# Designing a minibinder for a leucine-rich repeat protein

The binder covered a row of neighboring strands and their adjoining loops on a leucine-rich repeat domain-containing protein from Limnofasciculus baicalensis. This surface mixed aliphatic side chains with polar and charged ones, and ran out to a short helix bearing a tyrosine.

Target sequence: MKLYWYLKQKNYLKNAFTKLAAIIALSLFESISSFPVYGISQEETGTTKSFADWCFQKENLLKELINLMELSLSDNKIDNITPISFLKNITILNLCQNHIIDIQPLAFLTNLTILNLCFNKISDIAPLSSLTNLNILTLTSNHISEITPLSSLTQLKLLVIKENPLTNQICPVKPGYICVF

Starting binder, 72 residues: MDDEEELEELVKDLGEENAKLLRTVYRFFKNTAPSSGSSSKKSSKSDEWRFEDTMENMRTLVKHLKKEEKKQ

Predicted structure:
Amino acid sequence: MKLYWYLKQKNYLKNAFTKLAAIIALSLFESISSFPVYGISQEETGTTKSFADWCFQKENLLKELINLMELSLSDNKIDNITPISFLKNITILNLCQNHIIDIQPLAFLTNLTILNLCFNKISDIAPLSSLTNLNILTLTSNHISEITPLSSLTQLKLLVIKENPLTNQICPVKPGYICVF
Amino acid sequence: MDDEEELEELVKDLGEENAKLLRTVYRFFKNTAPSSGSSSKKSSKSDEWRFEDTMENMRTLVKHLKKEEKKQ
């Protein structure tokens, strides 16, 4: 709640993923190693905060972030989704219309039920094989040639794989009408 | 056609769980879709994601779900 409000109020949502990635990276950096107060209050905007208040605010923002259930980052020119791996409770994720190639960070988001990856640059979809709770997966307009890794996704109700250079159009799950080529 | 009217037509004959799924898809993608009123001119071929793609997928999903409900 506060992170979304903060980003919206400060008009930072223009490139939401880049800002989200920066906040996550900064939070993890500070939690892993001891650091000076050097990076705190770099915005001299008339607000004064103790180090304790800054740490509390960061903890609350990170807590709100890691508890996200639904997120859309479509059309944001994103290519690196490593920070998404921290959203362990996410059930609905839209990453459509970005520049994504490597989807390994998605492999651990096993609570996903709806995933949209359309209009990216993905070819290796093996990381999706662990997402066995998926009901809806859309992969339109990528560079995918093999979809056999999706055979483990037995809860799929819809798989849209249009506009991919598939070597064959054999649905990896049953019944076959789940797949839209 | 009004998208909300189409949603209600799509879900009216579905079982409760499947209707909930459709309403979840609609709510999420409608609320997070890019503003259509501020979009620049379309170039030629659409290589962009749009909310109309979501509606097409929902129509296809309903067809599949009705088939599954008949198998019971």
């Amino acid at each position: 709640m506060k992170l979304y409000w903060y980003l919206k109020q400060k008009n930072y949502l223009k490139n939401a993923f880049t800002k989200l990635a920066a906040i996550i990276a900064l939070s993890l950096f500070e939690s892993i190693s001891s650091f000076p107060v050097y990076g705190i209050s770099q915005e001299e905007t008339g607000t004064t905060k103790s180090f304790a208040d800054w740490c509390f605010q960061k903890e609350n923002l990170l807590k709100e972030l890691i508890n996200l259930m639904e997120l859309s980052l479509s059309d944001n020119k994103i290519d690196n989704i490593t920070p998404i791996s921290f959203l362990k409770n996410i059930t609905i994720l839209n990453l459509c219309q970005n520049h994504i190639i490597d989807i390994q960070p998605l492999a651990f988001l096993t609570n996903l039920t709806i995933l949209n990856l359309c209009f990216n640059k993905i070819s290796d979809i093996a990381p999706l094989s662990s997402l066995t709770n998926l009901n809806i997966l859309t992969l339109t307009s990528n560079h995918i040639s093999e979809i056999t890794p999706l055979s483990s996704l037995t809860q799929l109700k819809l798989l849209v794989i249009k506009e991919n250079p598939l070597t064959n159009q054999i649905c990896p799950v049953k019944p076959g009408y789940i797949c839209v080529f | 056609m009004d998208d909300e009217e189409e949603l209600e037509e799509l879900v009216k004959d579905l079982g409760e769980e499947n209707a909930k799924l459709l309403r979840t898809v609609y709510r999420f993608f409608k609320n997070t879709a890019p503003s259509s009123g501020s979009s620049s001119k379309k170039s030629s071929k659409s290589d962009e994601w749009r909310f109309e793609d979501t509606m097409e997928n929902m129509r296809t999903l309903v067809k599949h779900l009705k088939k599954e409900e008949k198998k019971q």

Every structure and outcome here came from computation, and none from an experiment. Each trial made substitutions in the best binder so far, called the reference, and was compared with it.

## Helix 2 and its partners across the strands

Trial 1 made Phe28→Leu/Glu48→Val. In helix 2, Phe28 had lain across the target's Glu70, Leu71, Ser72, Ile92 and Asn94, while the loop residue Glu48 touched target Gln97. The predicted effect was strongly negative. No reliable placement of the binder emerged, perhaps because both smaller side chains gave up contact area.

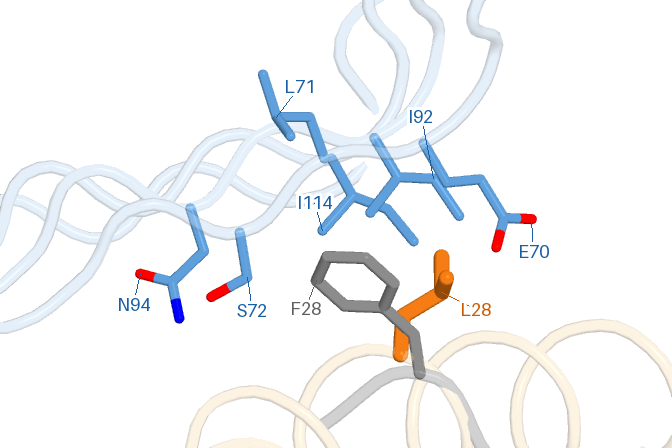
Phe28→Leu, with the old side chain in gray, the new in orange, and target residues including Glu70, Ile92 and Asn94 in blue. These views use one predicted model apiece and draw its polar contacts as dashes; the description keeps to bonds found in a majority of the models.

Trial 2 tested Thr32→Asn/Lys67→Glu. Thr32 in helix 2 had met the target's Ser72, and Lys67 in helix 3 its Tyr177. The pair was computed to be highly unfavorable, leaving the binding geometry uncertain. Either the loss of threonine's methyl group or the reversed charge could have been responsible.

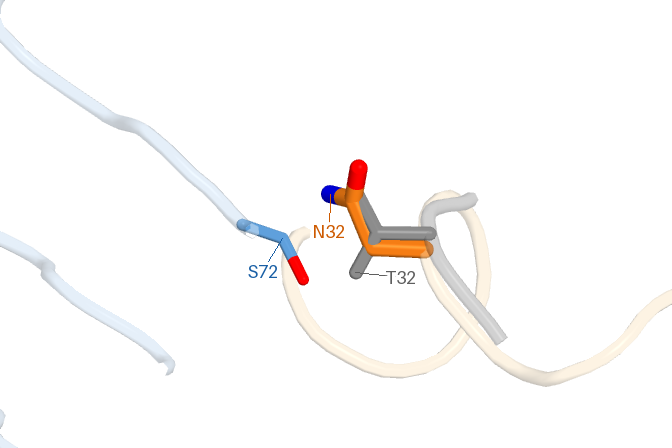
Thr32→Asn beside target Ser72.

Trial 3 combined Phe29→Gln/Leu61→Trp/Leu65→Glu. Phe29 in helix 2 had touched the target's Asn94, Ile114 and Asn116. In helix 3, Leu61 had met target Ile136, Lys157 and Leu158, and Leu65 that same lysine. A large negative effect was predicted, with no dependable pose. Making two hydrophobic residues polar and enlarging a third plausibly disrupted packing.

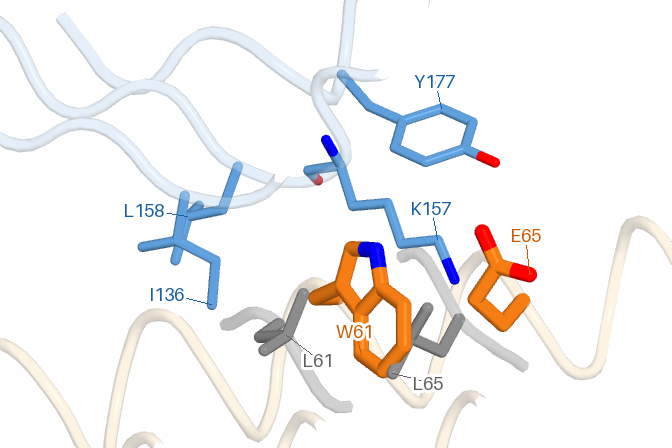
Leu61→Trp/Leu65→Glu near target Ile136, Lys157 and Leu158.

Trial 4 introduced Phe28→Lys/Glu48→Gln/Leu65→Ile, at positions facing the target's Ile92 region, Gln97 and Lys157, respectively. This was computed to be very unfavorable, and the complex was poorly defined. Placing a charge near target Ile92 may have been costly, though the other substitutions could have contributed.

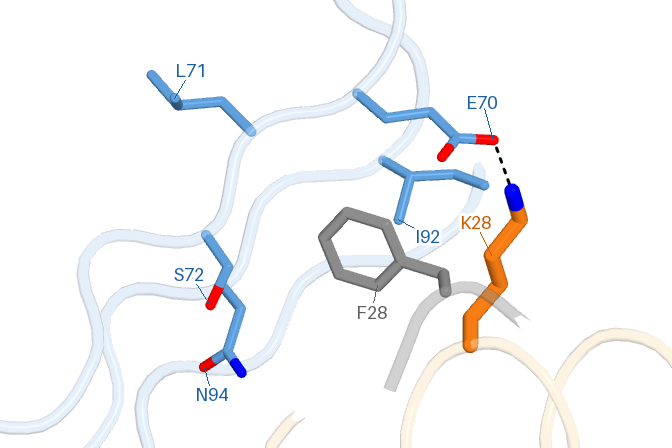
Phe28→Lys near target Glu70, Ile92 and Asn94.

Trial 5 made Phe28→Met/Glu48→Asp/Leu61→Val. The old residues had touched the target around Ile92, at Gln97 and around Ile136, respectively. The predicted effect was sharply negative, without a trustworthy pose. Aspartate and valine were both shorter than their predecessors and may have fallen short of their partners.

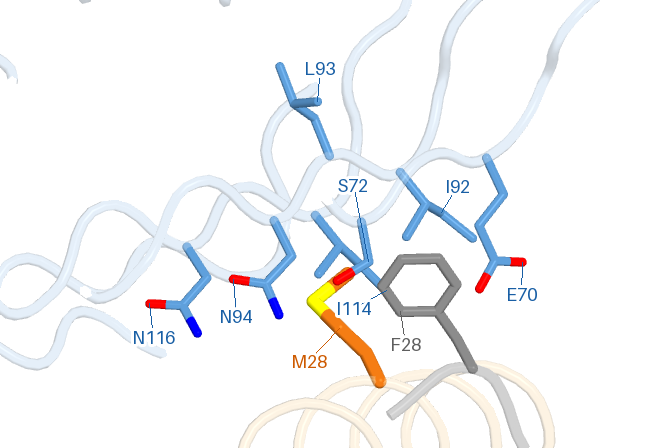
Phe28→Met among target Ile92, Asn94, Ile114 and Asn116.

Trial 6 tested Phe28→Met/Gly37→Lys/Thr60→Val. Phe28 had covered the target's Ile92 region, Gly37 in the loop had no lasting contact, and Thr60 in helix 3 only grazed target Leu158 and Val180. The predicted effect was positive, and this design became the reference.

The binder shifted. Met28 now lay against the target's Asn94, Ile114 and Asn116, and Val60 against its Leu158, Ile178 and Val180, while Lys37 found no steady partner. Binder Leu21 moved from target Ile136 to Lys157, and binder Val25 picked up Ile136. Binder Phe29 traded target Asn94 for Thr138, and binder Asn18 lost its hydrogen bond to target Lys157.

Valine carries a methyl in place of threonine's hydroxyl, which probably suited that aliphatic patch. No substitution was isolated, however, and trial 5 showed that Met28 did not guarantee a gain.

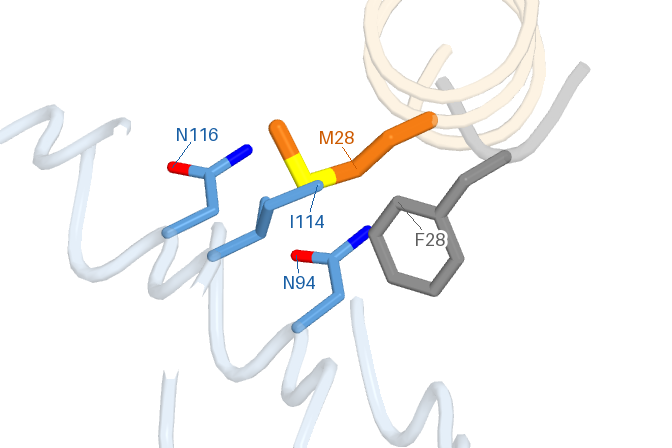
Phe28→Met with target Asn94, Ile114 and Asn116.

## Helix 3 and the target's Val160 and Tyr177

Trial 7 made Glu52→Asn/Lys63→Phe in helix 3. Glu52 had formed a hydrogen bond with the target's Thr140, and Lys63 had rested on its Tyr177. The result was computed to be strongly unfavorable, with no clear docking arrangement. Asparagine may have been too short for the hydrogen bond, or phenylalanine a poor stand-in for flexible lysine.

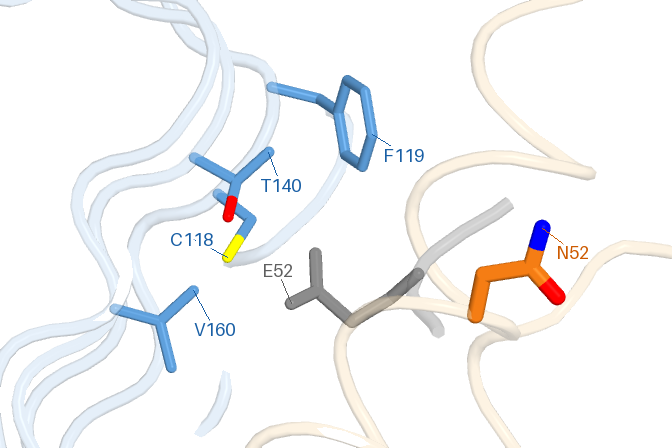
Glu52→Asn near target Phe119 and Thr140.

Trial 8 paired Asn31→Glu/Asn57→Tyr. Asn31 in helix 2 had no persistent partner, and Asn57 in helix 3 only brushed the target's Leu158, Val160 and Val180. This was computed to be favorable, and both substitutions entered the reference.

Tyr57 settled against target Val160, Lys162 and Val180, and binder Trp49 gained contact with target Cys118. The ring likely covered hydrophobic surface that asparagine could hardly reach. Glu31 made no steady contact, although an indirect contribution remained possible.

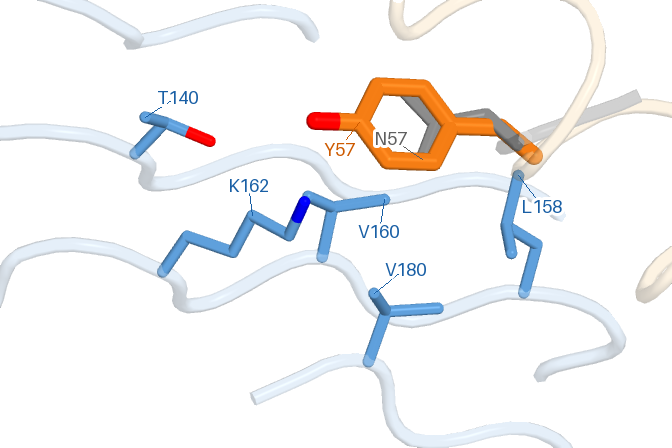
Asn57→Tyr beside target Val160, Lys162 and Val180.

Trial 9 made Ser38→Lys/Lys63→Arg/His64→Arg. Ser38 in the loop had no regular partner, and Lys63 leaned on the target's Tyr177. His64 in helix 3 had nestled among target Lys157, Pro175, Tyr177 and Ile178, hydrogen-bonding to the tyrosine. A strongly negative effect was predicted, and the binder's position became uncertain. Long, charged arginine may have fitted poorly where a compact ring had sat.

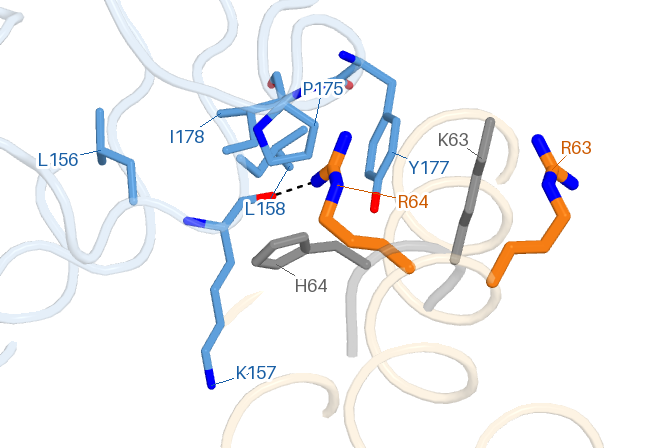
His64→Arg/Lys63→Arg near target Lys157, Pro175 and Tyr177.

Trial 10 tested Thr32→Asn/His64→Arg. In this reference, Thr32 hydrogen-bonded to the target's Asn94 and touched its Cys96, while His64 bonded to target Tyr177. The pair was computed to be highly unfavorable, yielding no credible pose. Both hydrogen bonds may have suffered.

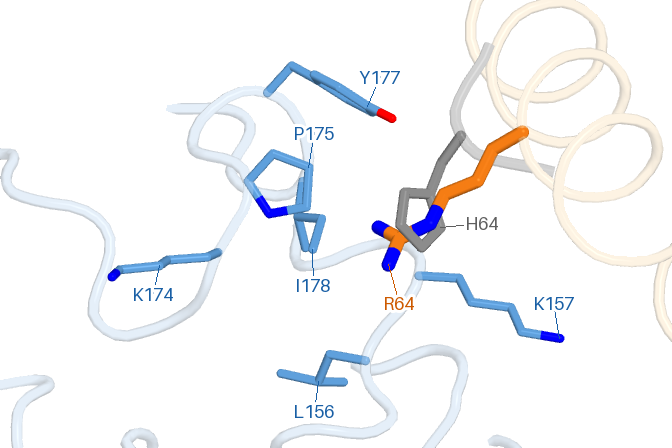
His64→Arg among target Lys157, Pro175, Tyr177 and Ile178.

## The two ends of the interface

Trial 11 made Met28→Arg/Leu65→Met. Met28 had lain on the target's Asn94, Ile114 and Asn116, and Leu65 on its Lys157. The predicted effect was large and negative, with no well-defined complex. As with lysine earlier, a charge at position 28 probably suited the nearby isoleucines poorly, though position 65 changed both times too.

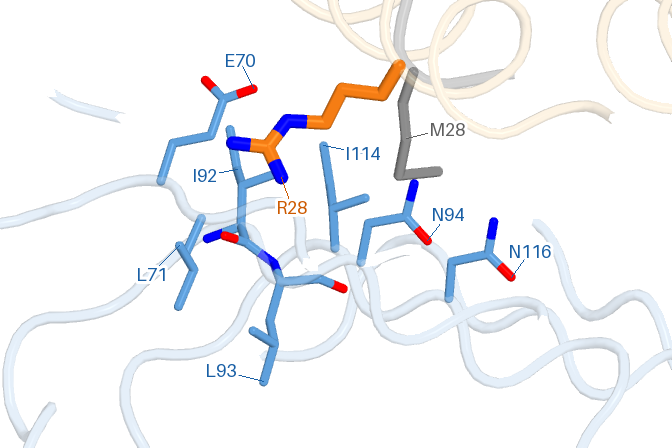
Met28→Arg near target Ile92, Asn94, Ile114 and Asn116.

Trial 12 combined Ser35→Ala/Lys63→Arg/His64→Arg. Ser35 in the loop had no stable contact, whereas Lys63 and His64 both engaged the target's Tyr177. This was computed to be very unfavorable, although a pose survived.

Arg63 still touched Tyr177, and Ala35 remained without a partner. Arg64 kept histidine's neighbors but lacked its hydrogen bond, and binder Lys67 lost contact with the tyrosine. With trials 9 and 10, this suggested that histidine's particular shape and bonding mattered, though it was never replaced alone.

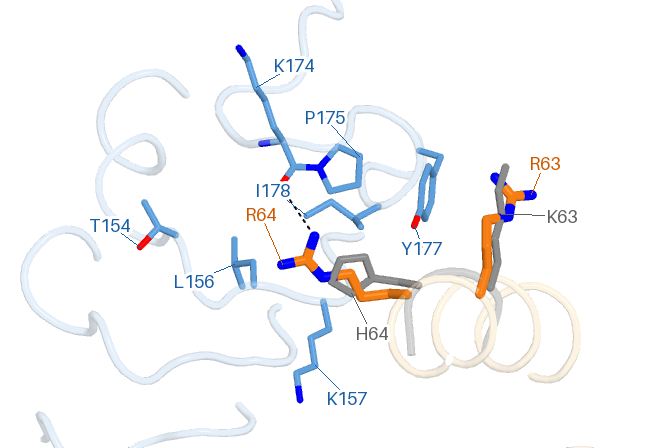
His64→Arg/Lys63→Arg with target Lys157, Tyr177 and Ile178.

## Around the target's Lys157 and Leu158

Trial 13 tested Leu21→Phe/Glu68→Tyr. Leu21 in helix 2 had contacted the target's Ile114 and Lys157, and Glu68 in helix 3 formed a salt bridge with that lysine. The predicted effect was steeply negative, and no convincing pose remained. Tyrosine could not supply the negative charge, and phenylalanine may have crowded the site.

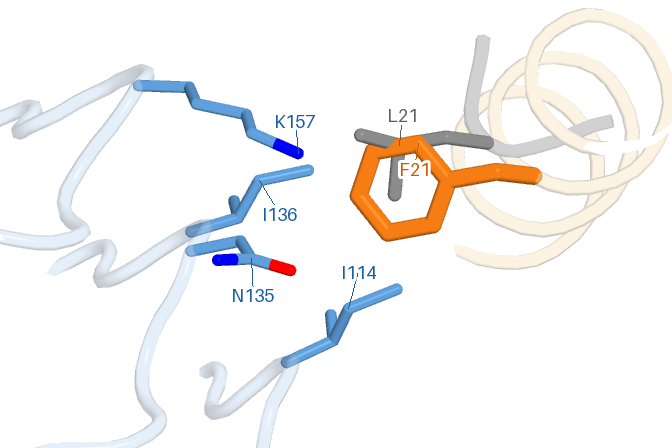
Leu21→Phe near target Ile114, Ile136 and Lys157.

Trial 14 made Asp47→Leu/Tyr57→Lys/Lys63→Ile. Asp47 in the loop had skimmed the target's Phe119, Tyr57 covered its Val160, Lys162 and Val180, and Lys63 met its Tyr177. The set was computed to be strongly unfavorable, leaving the placement unresolved. Lysine at 57 removed the ring and may have repelled target Lys162.

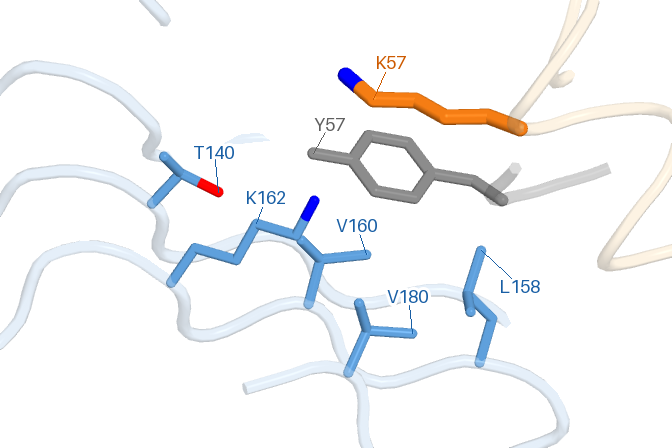
Tyr57→Lys beside target Val160, Lys162 and Val180.

Trial 15 introduced Val25→Leu/Lys63→Glu/Leu65→Arg. The old residues had touched the target's Ile136, Tyr177 and Lys157, respectively. A large negative effect was predicted, with no dependable geometry. Arginine could have repelled target Lys157, but extra bulk at 25 or the reversed charge at 63 were also plausible causes.

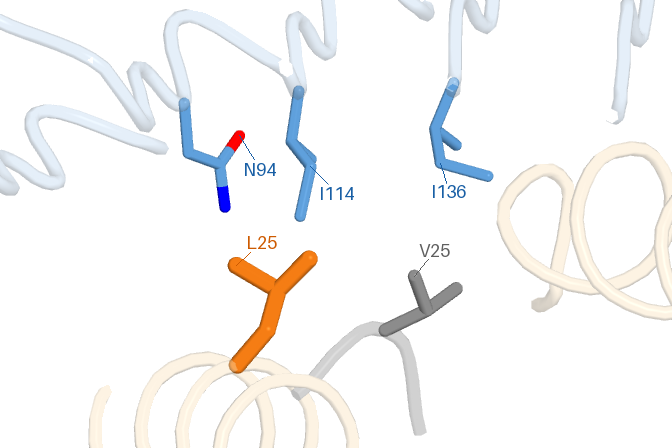
Val25→Leu near target Ile114 and Ile136.

Trial 16 paired Asp47→Ile/Val60→Thr. Asp47 had made only glancing contact with the target's Phe119, while Val60 sat against its Leu158, Ile178 and Val180. The pair was computed to be highly unfavorable, and no reliable pose was found. Returning a hydroxyl to that hydrophobic patch was a likely cost, consistent with trial 6, though Ile47 may have shared the blame.

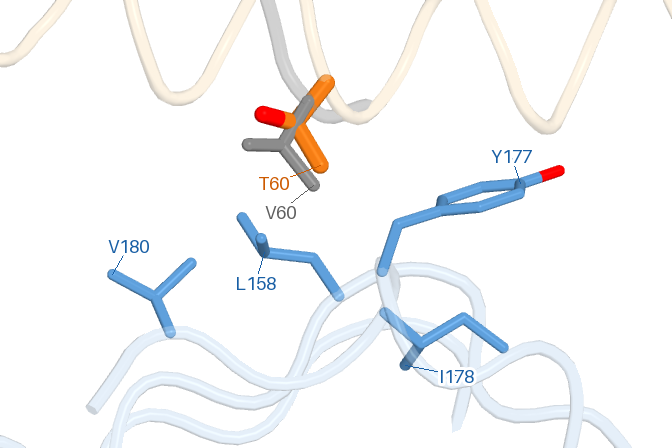
Val60→Thr among target Leu158, Ile178 and Val180.

## What this target wants from a binder

The best design came from trial 8 and carried Phe28→Met/Asn31→Glu/Gly37→Lys/Asn57→Tyr/Thr60→Val. Relative to the start, its predicted improvement was large, and its interface was modelled with confidence.

Final binder: MDDEEELEELVKDLGEENAKLLRTVYRMFKETAPSSKSSSKKSSKSDEWRFEDTMEYMRVLVKHLKKEEKKQ

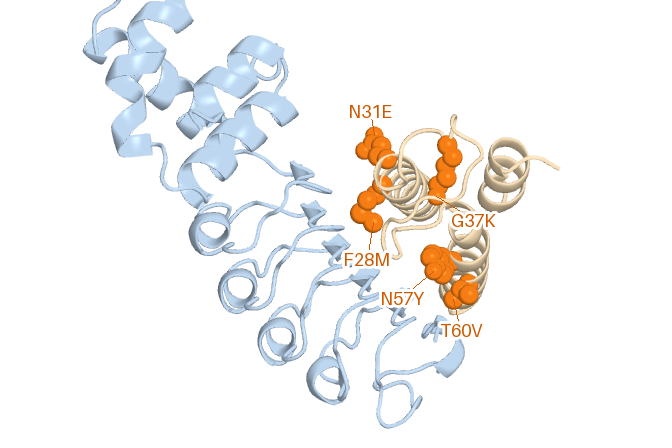
The final complex, with the target in pale blue, the binder in pale orange and side chains that differ from the start as orange spheres.

Because substitutions always came in groups, the preferences at individual positions were inferences. The predictions favored hydrophobic coverage of the strands. Binder Leu21, Val25, Met28, Phe29 and Leu61 covered the stretch from target Ile114 through Ile136 to Leu158, and binder Trp49 lay on target Cys118 and Phe119. The favored design also had a small aliphatic residue at 60, facing target Leu158, Ile178 and Val180, and an aromatic ring at 57, over target Val160.

Polar contacts complemented this packing. The predictions favored keeping binder His64 and Thr32, hydrogen-bonded to target Tyr177 and Asn94, along with binder Lys63 and Lys67 against that tyrosine. Binder Arg27, Arg50, Glu56 and Glu68 formed salt bridges with target Glu70, Glu163, Lys162 and Lys157, respectively.

The predictions went against designs with a positive charge at binder position 28, 57, 64 or 65, larger side chains at 21, 25 or 61, asparagine at 32, or a hydroxyl restored at 60. They favored filling loosely contacted hydrophobic patches while preserving the hydrogen bonds and charge pairs around them.